Target, the spore coat protein from Bacillota (residues unprefixed): MNSKAQLTPHEMLELHEIIRSEALCSKKIQTTLAIVDDPDLRSFMQLSLQSKKDTLTQYQALYNQVTQQQ

Starting antibody Fv (heavy chain H: and light chain L:, each numbered sequentially): VH: EVQLQQSGAELVRPGALVKLSCKASGFTFTSYALHWVKQRPEQGLELIGWIIPKNGLTIYDPKFQDKASITADTSSNTAYLQLSSLTSEDTAVYYCARFWVFSLDYWGQGTTLTVSS VL: DIKMTQSPSSMSASLGESVTITCKASRDISGELSWYQQKPWKSPKTLIYYAELLADGVPSRFSGSGSGQDYSLTISSLESDDTATYYCLQSEGNLSTFGSGTKLELK

Folding the sequences together gives this model.
Amino acid sequence: MNSKAQLTPHEMLELHEIIRSEALCSKKIQTTLAIVDDPDLRSFMQLSLQSKKDTLTQYQALYNQVTQQQ
Amino acid sequence: EVQLQQSGAELVRPGALVKLSCKASGFTFTSYALHWVKQRPEQGLELIGWIIPKNGLTIYDPKFQDKASITADTSSNTAYLQLSSLTSEDTAVYYCARFWVFSLDYWGQGTTLTVSS
Amino acid sequence: DIKMTQSPSSMSASLGESVTITCKASRDISGELSWYQQKPWKSPKTLIYYAELLADGVPSRFSGSGSGQDYSLTISSLESDDTATYYCLQSEGNLSTFGSGTKLELK
């Protein structure tokens, strides 16, 4: 990935909102796991939660790069 | 098990130089920015700066720009904080912490630095 | 660059009460605020991230709220284990700033 891209203030706001949306969704999965008993559904939800955390990690890394350059 | 294992306590003289370490395990080191945080005795927390280990880029609080040097070694999953020209004002506990979703989600145990003549 | 004004600097409260700690930023930080608990001789522990999201393993009696410049941490049904110093952190832009801390003691 080429890490030298700059974003406009509007694009920075959009990236921030994507991170916010993913964080809220991951928290919703996490709280729902507290009440799910079915082992297959729990396994699927745990994989989904991990996938969202990995996505958040990638977006945060992008956000760090663009804020460091501005 | 995310872990940030920091180096041991240091007792050093004024004017010396010290290099503190923070070894990461349980997560992909190059995927997260790492922060260094200073806490003087009975004082609050202060950001020193942070590094993106993947490319070595660093940001420093202006207060520490001539005091601190932050580096990372991706082959050993270790971040370093070097402090130069030490004075009594540098006596503090120093933490490394992982940055994720606009927060410091995991913290090292801290390294106590004492600068004494 | 962004100043964080945290209040109060200290407080005393009784078991079972609710308390609120506030942080005000010198400009809009778009919810990029987190809360930490620190007990003597220990590393800080993350309580709340993104202003309102509870960190893993943190009891639900901790809650965060706020937007723009004004943020709060509320601890309901205080327990003896809640004796600690609490800090906010803003992470808008490329430099994070901590609040000055609130020392909470139980009567």
């Amino acid at each position: 990935m080429n890490s030298k891209a700059q974003l406009t203030p509007h694009e920075m706001l959009e990236l921030h909102e994507i991170i916010r949306s993913e964080a809220l969704c991951s928290k919703k999965i996490q709280t729902t796991l507290a009440i799910v008993d079915d082992p297959d559904l729990r396994s699927f939800m745990q994989l989904s939660l991990q996938s969202k955390k990995d996505t958040l990690t990638q977006y945060q890394a992008l956000y760090n790069q663009v804020t460091q350059q501005q | 098990e995310v872990q940030l294992q920091q180096s041991g306590a240091e007792l050093v003289r004024p004017g010396a130089l010290v290099k503190l370490s923070c070894k990461a395990s349980g997560f992909t080191f190059t995927s997260y920015a790492l922060h260094w945080v200073k806490q003087r005795p009975e004082q609050g927390l202060e950001l020193i700066g942070w590094i993106i280990p993947k490319n070595g880029l660093t940001i420093y609080d202006p207060k520490f720009q001539d005091k601190a040097s932050i580096t990372a070694d991706t082959s050993s999953n270790t971040a370093y904080l070097q402090l130069s020209s030490l004075t009594s004002e540098d006596t503090a506990v120093y933490y490394c912490a992982r940055f994720w979703v606009f927060s410091l989600d995991y913290w090292g145990q801290g390294t106590t630095l004492t600068v004494s003549s | 660059d962004i100043k964080m004004t945290q209040s109060p600097s200290s407080m005393s409260a009784s078991l079972g009460e609710s308390v609120t700690i506030t942080c005000k930023a010198s400009r809009d930080i778009s919810g990029e605020l987190s809360w930490y608990q620190q007990k003597p001789w220990k590393s800080p522990k993350t309580l709340i991230y993104y202003a309102e999201l509870l960190a893993d393993g943190v009891p639900s009696r901790f809650s965060g709220s706020g937007s723009g410049q004004d943020y709060s941490l509320t601890i309901s049904s205080l327990e003896s284990d809640d004796t600690a110093t609490y800090y906010c952190l803003q992470s808008e832009g490329n430099l994070s700033t901590f609040g000055s801390g609130t020392k909470l003691e139980l009567k």

All complexes described here are modelled, and every binding outcome is a prediction drawn from them rather than a measurement.

Design 1 introduces H:F102R, L:Y50N and L:L53H, and is predicted to be severely damaging. In the starting Fv, H:F102 rests against H16, I19 and Y63, L:Y50 against I19 and R20, and L:L53 against A23 and K27. The variant cannot be placed reliably on the target, so its contacts are unknown, although three more polar side chains may give up too much nonpolar packing. The starting Fv remains the current lead.

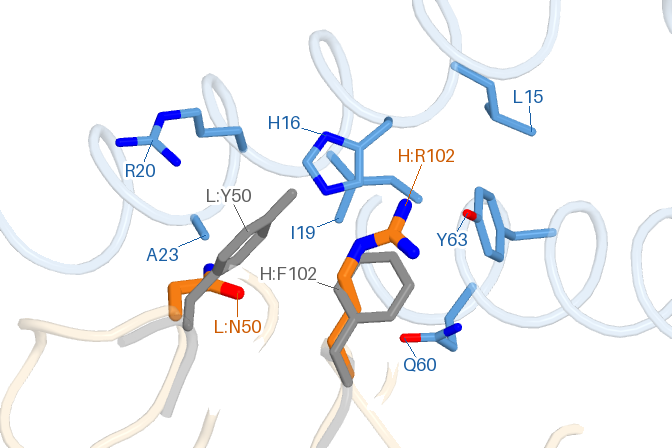
H:F102R and L:Y50N superimposed on the starting pose, with old side chains in gray, new ones in orange and target residues, including H16, I19, R20 and Y63, in blue. In every panel, a dashed line is a polar contact in that particular model; some don't hold up in repeat predictions, and the text doesn't count them.

Design 2 makes the single change L:Y50E, which is expected to enhance affinity greatly. The CDR-L2 tyrosine hydrogen-bonds to H16 and lies against I19 and R20. Glutamate gives up I19 but still bonds to H16, packs against it, and engages R20 through a salt bridge and its own backbone. Charge pairing with the arginine probably outweighs the losses, which include the bond from L:E32 to H16 and the packing of H:L57 against Q68. This design becomes the current lead.

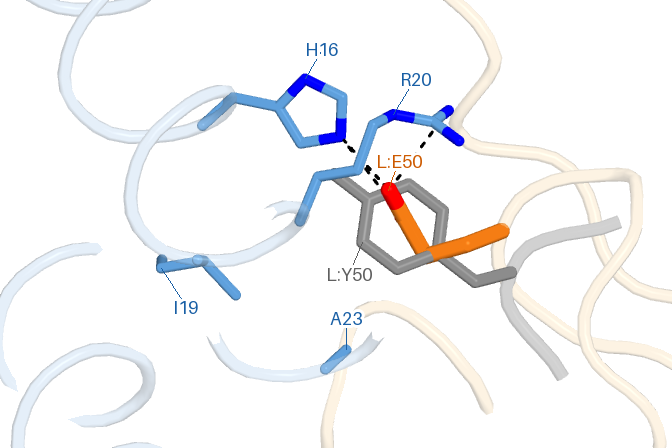
L:Y50E beside target H16, I19, R20 and A23.

In design 3, L:L54I is predicted to be tolerated, without benefit. Both residues bond to K27 through their main chain, which likely explains why side-chain shape matters little in this exchange. The change is not kept.

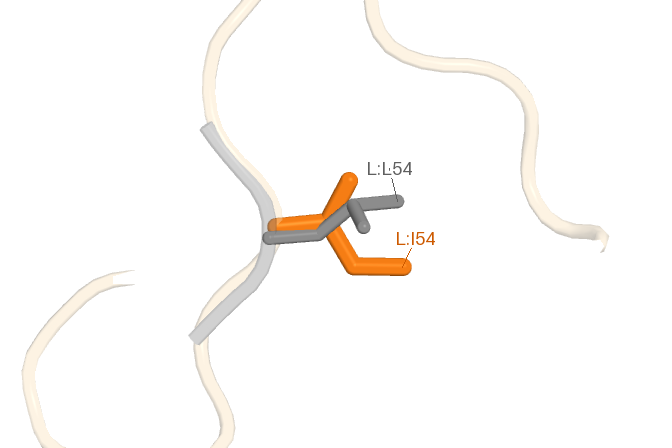
L:L54I, with no target residue near enough to be shown.

Design 4 combines H:A33Y, L:E32F and L:L53I, and the modelled interaction gets much weaker. H:Y33 gains a hydrogen bond to N64, L:F32 packs against Y63 as well as H16, and L:I53 retains the leucine's partners. However, H:Y32 loses T57 and H:W50 loses N64. The bulkier H:Y33 may displace these neighbours, but its effect is not isolated.

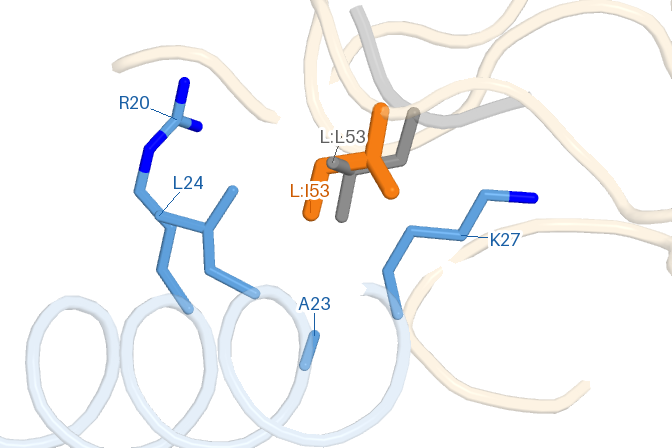
L:L53I among target R20, A23, L24 and K27.

H:S31T, H:I59R and L:A55S make up design 5, which is expected to reduce affinity sharply. H:T31 and L:S55 stay at the fringe of the interface, while H:R59 only grazes Q68, against which the isoleucine packs. CDR-H2 appears to loosen more widely, as H:W50 parts from N64, H:I52 from Q65 and the H:L57 backbone from Q68.

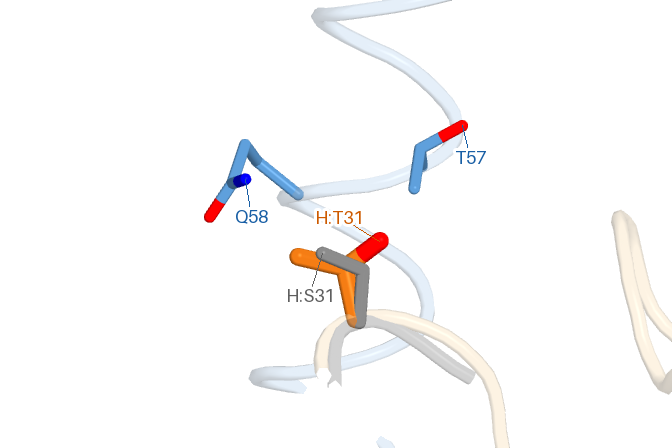
H:S31T near target T57 and Q58.

Design 6, with H:A33H and L:N94L, is predicted to be highly damaging. In the current lead, H:A33 lies just within reach of N64 and L:N94 leans on T67. The variant adopts no dependable binding geometry, so contacts cannot explain the result. Like design 4, it enlarges H:A33, hinting at limited room there.

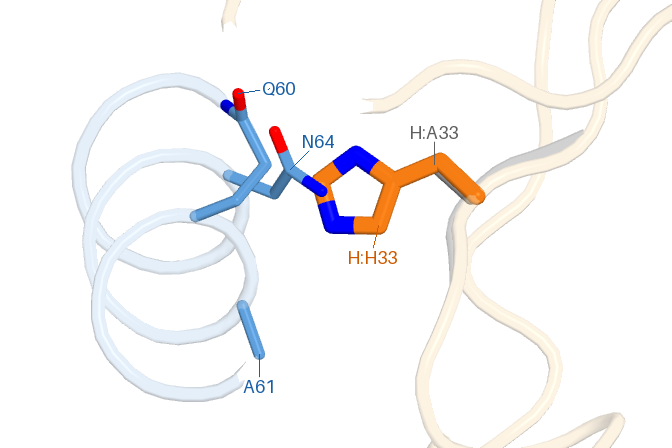
H:A33H overlaid on the current lead's pose, with target Q60, A61 and N64.

With H:S31N and H:Y32Q in design 7, the modelled interaction gets weaker. In CDR-H1, H:N31 gains packing against A61, while H:Q32 still touches T57 but lacks the tyrosine's hydrogen bond. Q68 also loses H:I52 and trades its bond to the H:L57 backbone for packing. The missing hydrogen bonds are a plausible cause.

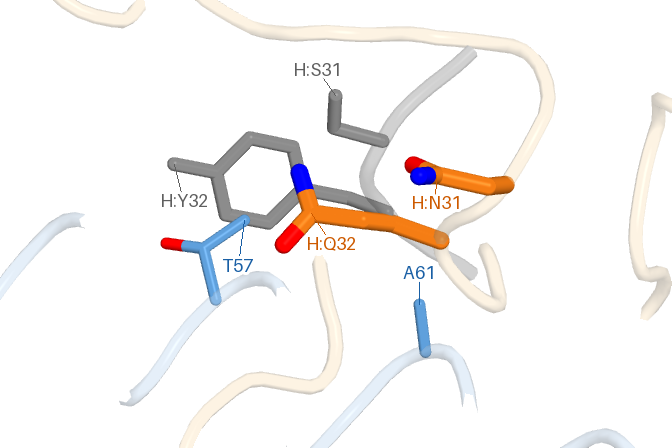
H:S31N and H:Y32Q next to target T57 and A61.

Design 8 pairs H:S31L with L:L53I and is predicted to be advantageous. Where serine only brushes the target, H:L31 settles against T57, whose methyl group offers a nonpolar surface. L:I53 preserves contact with A23, L24 and K27, and T67 passes from L:N94 to H:W50. Better coverage of T57 may contribute, although neither change is tested alone. Both enter the current lead.

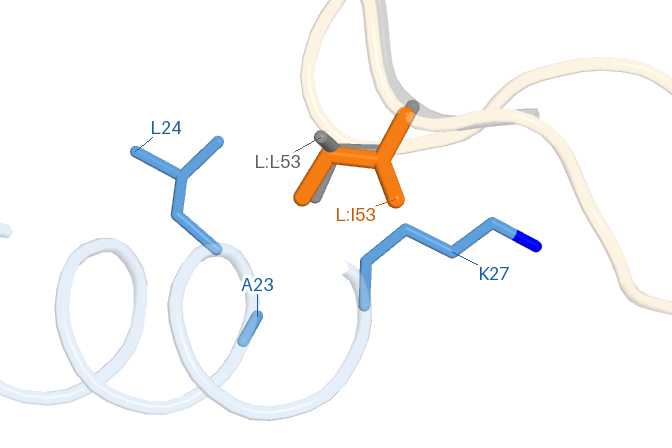
L:L53I against target A23, L24 and K27.

For design 9, H:L31I and H:F102L are expected to reduce affinity substantially. H:I31 still meets T57. In CDR-H3, H:L102 keeps Y63 and its backbone bond to Q60 but no longer reaches H16 or I19, suggesting that this patch needs the breadth of an aromatic ring. H:I52 also loses N64.

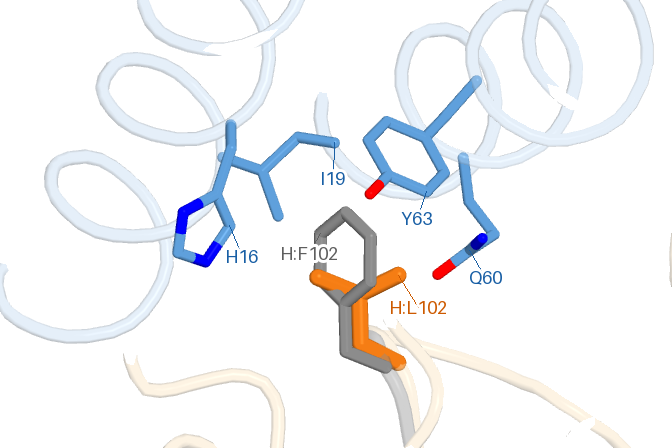
H:F102L with target H16, I19, Q60 and Y63.

Design 10 carries H:W50S and L:E52W, and its modelled interaction is weaker. Serine has no stable partner where the tryptophan covers N64, T67 and Q68. L:W52 reaches L24 but forfeits the salt bridge to R20, and the L:E50 backbone bond to R20 also disappears. Either site could account for the decline.

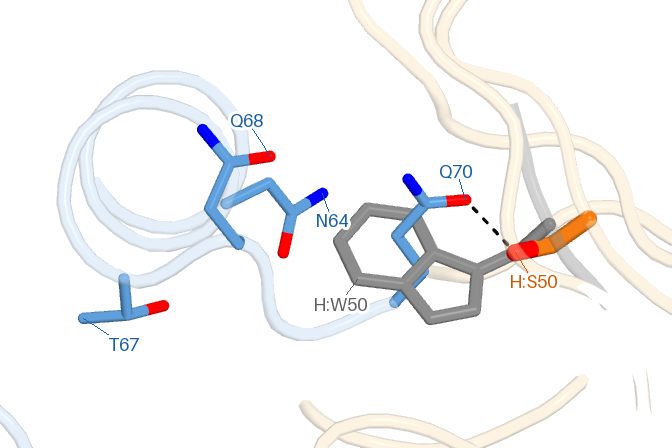
H:W50S facing target N64, T67, Q68 and Q70.

H:I52L, in design 11, leaves predicted affinity essentially unchanged. Leucine maintains packing with N64 and Q65 while releasing Q68, so that particular contact seems dispensable. The current lead keeps isoleucine.

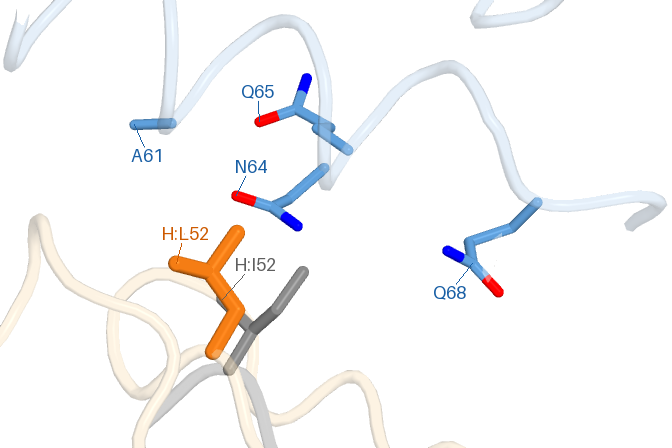
H:I52L near target A61, N64, Q65 and Q68.

In design 12, L:E32H is predicted to be damaging. The CDR-L1 histidine lies against H16, as glutamate does, and adds a hydrogen bond to it, but L:E50 stops packing there. The new ring may compete with L:E50 for space around H16.

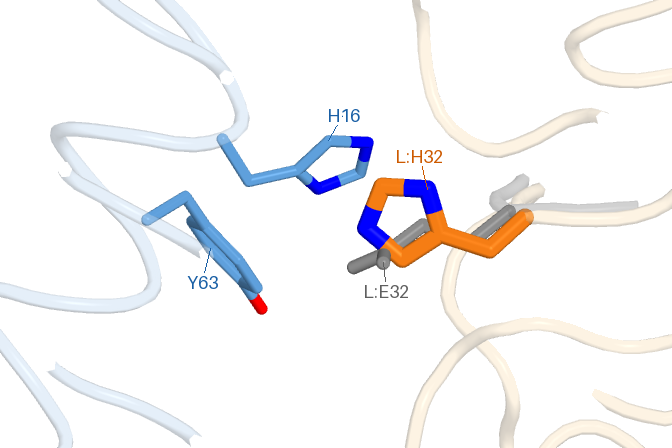
L:E32H beside target H16 and Y63.

Design 13 brings together H:I52N, H:F102V and L:E32H, and the modelled interaction gets far weaker. H:N52 keeps N64 but not Q65 or Q68, and the short H:V102 loses I19 and Y63. L:H32 touches H16 and R20, while L:E50 disengages from H16 and L:D56 loses a salt bridge to K27. The losses around H16 and I19 echo designs 9 and 12, and new packing elsewhere apparently cannot compensate.

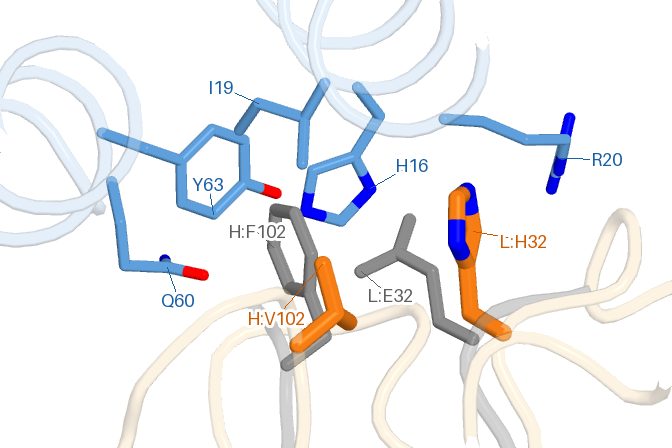
H:F102V and L:E32H around target H16, I19, R20 and Y63.

Design 14, comprising H:I52N, H:L57N and L:E32M, is expected to enhance affinity. H:N52 exchanges the isoleucine's packing for a hydrogen bond to Q68, a natural pairing of amides, and H:N57 preserves the backbone bond to that residue. L:M32 rests on H16 without dislodging L:E50, perhaps because methionine is flexible, while H:W50 releases T67. H:I52N also occurs in design 13, and the gain can be assigned only to the combination, which becomes the current lead.

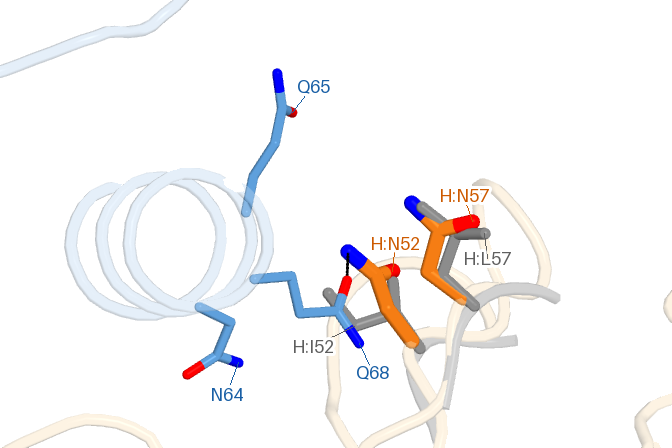
H:I52N and H:L57N alongside target N64, Q65 and Q68.

In design 15, H:L31R, H:F99Y and L:S30Y are predicted to be tolerated but bring no gain. H:R31 retains T57 and adds a salt bridge and hydrogen bond to D54, H:Y99 extends to N64, and L:Y30 packs against L13. Loss of the bond between H:N52 and Q68 may offset these additions, and none is retained.

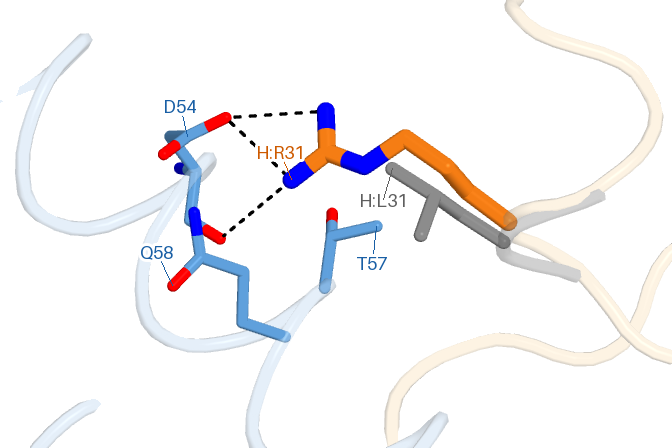
H:L31R with target D54, T57 and Q58.

H:Y32W, H:N52E and L:L54G weaken the modelled interaction in design 16. H:W32 touches T57 and H:E52 touches N64 and Q68, but each lacks its predecessor's hydrogen bond. L:G54 keeps the backbone bond to K27. Lost polar contacts or added flexibility from glycine could be responsible.

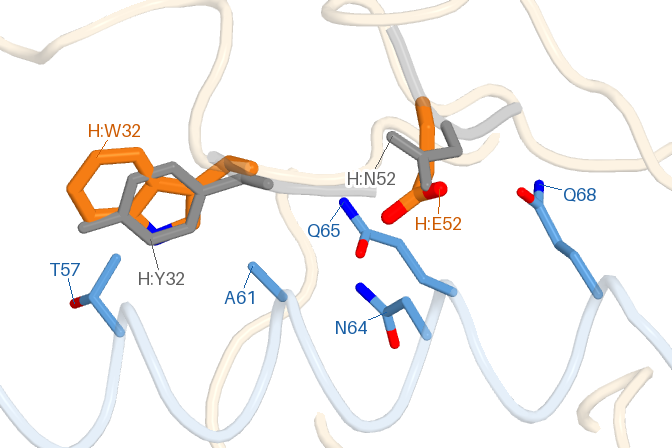
H:N52E and H:Y32W near target T57, N64, Q65 and Q68.

Design 17 contains only H:F99W and is expected to bind about as well as the current lead. Either ring lies against Q60, and the larger one finds no further partner. Phenylalanine stays.

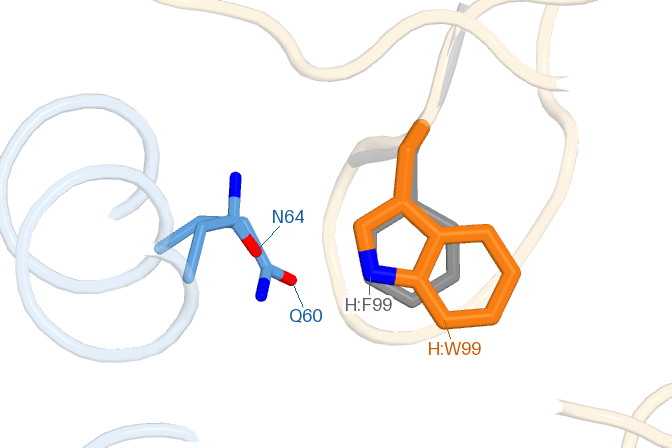
H:F99W next to target Q60 and N64.

With H:Y32F, H:T58S and H:I59R, design 18 shows no appreciable shift in predicted affinity and is not adopted. H:F32 keeps the packing against T57 without the hydrogen bond, and H:S58 remains peripheral. Unlike in design 5, H:R59 packs against Q68 and bonds to its backbone, while H:N55 also gains a bond to Q68. These gains may balance the loss at T57.

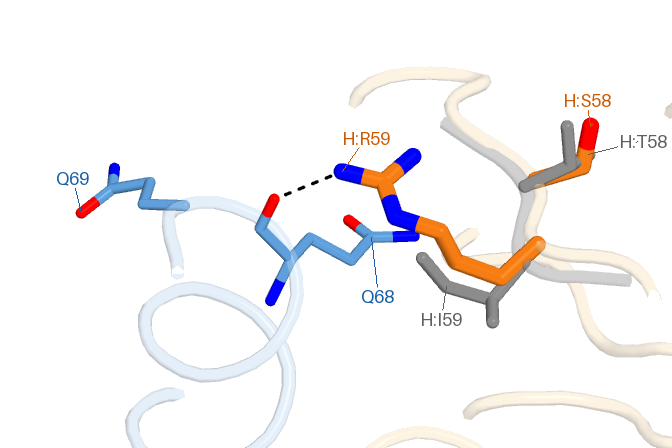
H:I59R and H:T58S by target Q68 and Q69.

The best design overall is design 14, which carries H:S31L, H:I52N, H:L57N, L:E32M, L:Y50E and L:L53I. Its interface is modelled with confidence, and it is predicted to bind far more strongly than the starting Fv.

Final sequence: VH: EVQLQQSGAELVRPGALVKLSCKASGFTFTLYALHWVKQRPEQGLELIGWINPKNGNTIYDPKFQDKASITADTSSNTAYLQLSSLTSEDTAVYYCARFWVFSLDYWGQGTTLTVSS VL: DIKMTQSPSSMSASLGESVTITCKASRDISGMLSWYQQKPWKSPKTLIYEAEILADGVPSRFSGSGSGQDYSLTISSLESDDTATYYCLQSEGNLSTFGSGTKLELK

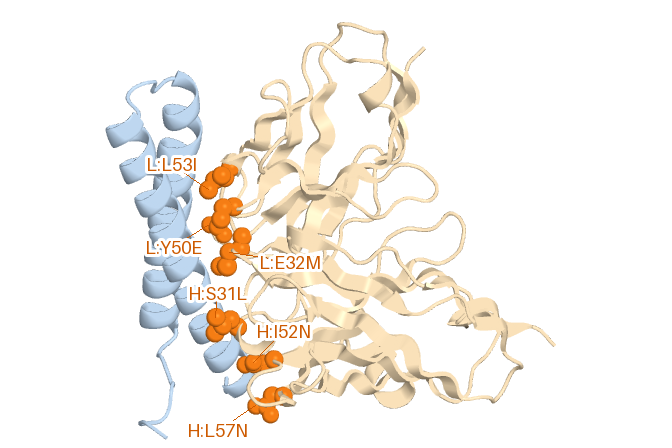
The whole final complex, with the target in pale blue, the binder in pale orange and side chains that differ from the start as orange spheres.

Against this helical target, the predictions favor an acidic CDR-L2 facing basic residues. L:E50 at H16 and R20 gives the only gain traced to a single change, and it is accompanied by L:E52 at R20, L:D56 at K53 and an aliphatic L:I53 over A23, L24 and K27. In CDR-H3 they favor aromatic H:F102 across H16, I19 and Y63 and a ring at H:99 against Q60, while H:W100 and H:V101, never varied, cover L56 and its neighbours. The preferred arrangement also has H:L31 and an aromatic H:32 at T57, a broad H:W50 over N64 and Q68, CDR-H2 hydrogen bonds to Q68, and a flexible L:M32 beside H16.

The predictions disfavor histidine at L:32 and, on the less certain evidence of combined changes, bulky residues at H:33, nonaromatic residues at H:102 or H:50, glutamine or tryptophan at H:32, and loss of the acid at L:52. Added contacts are expected to offer little when they cost established ones.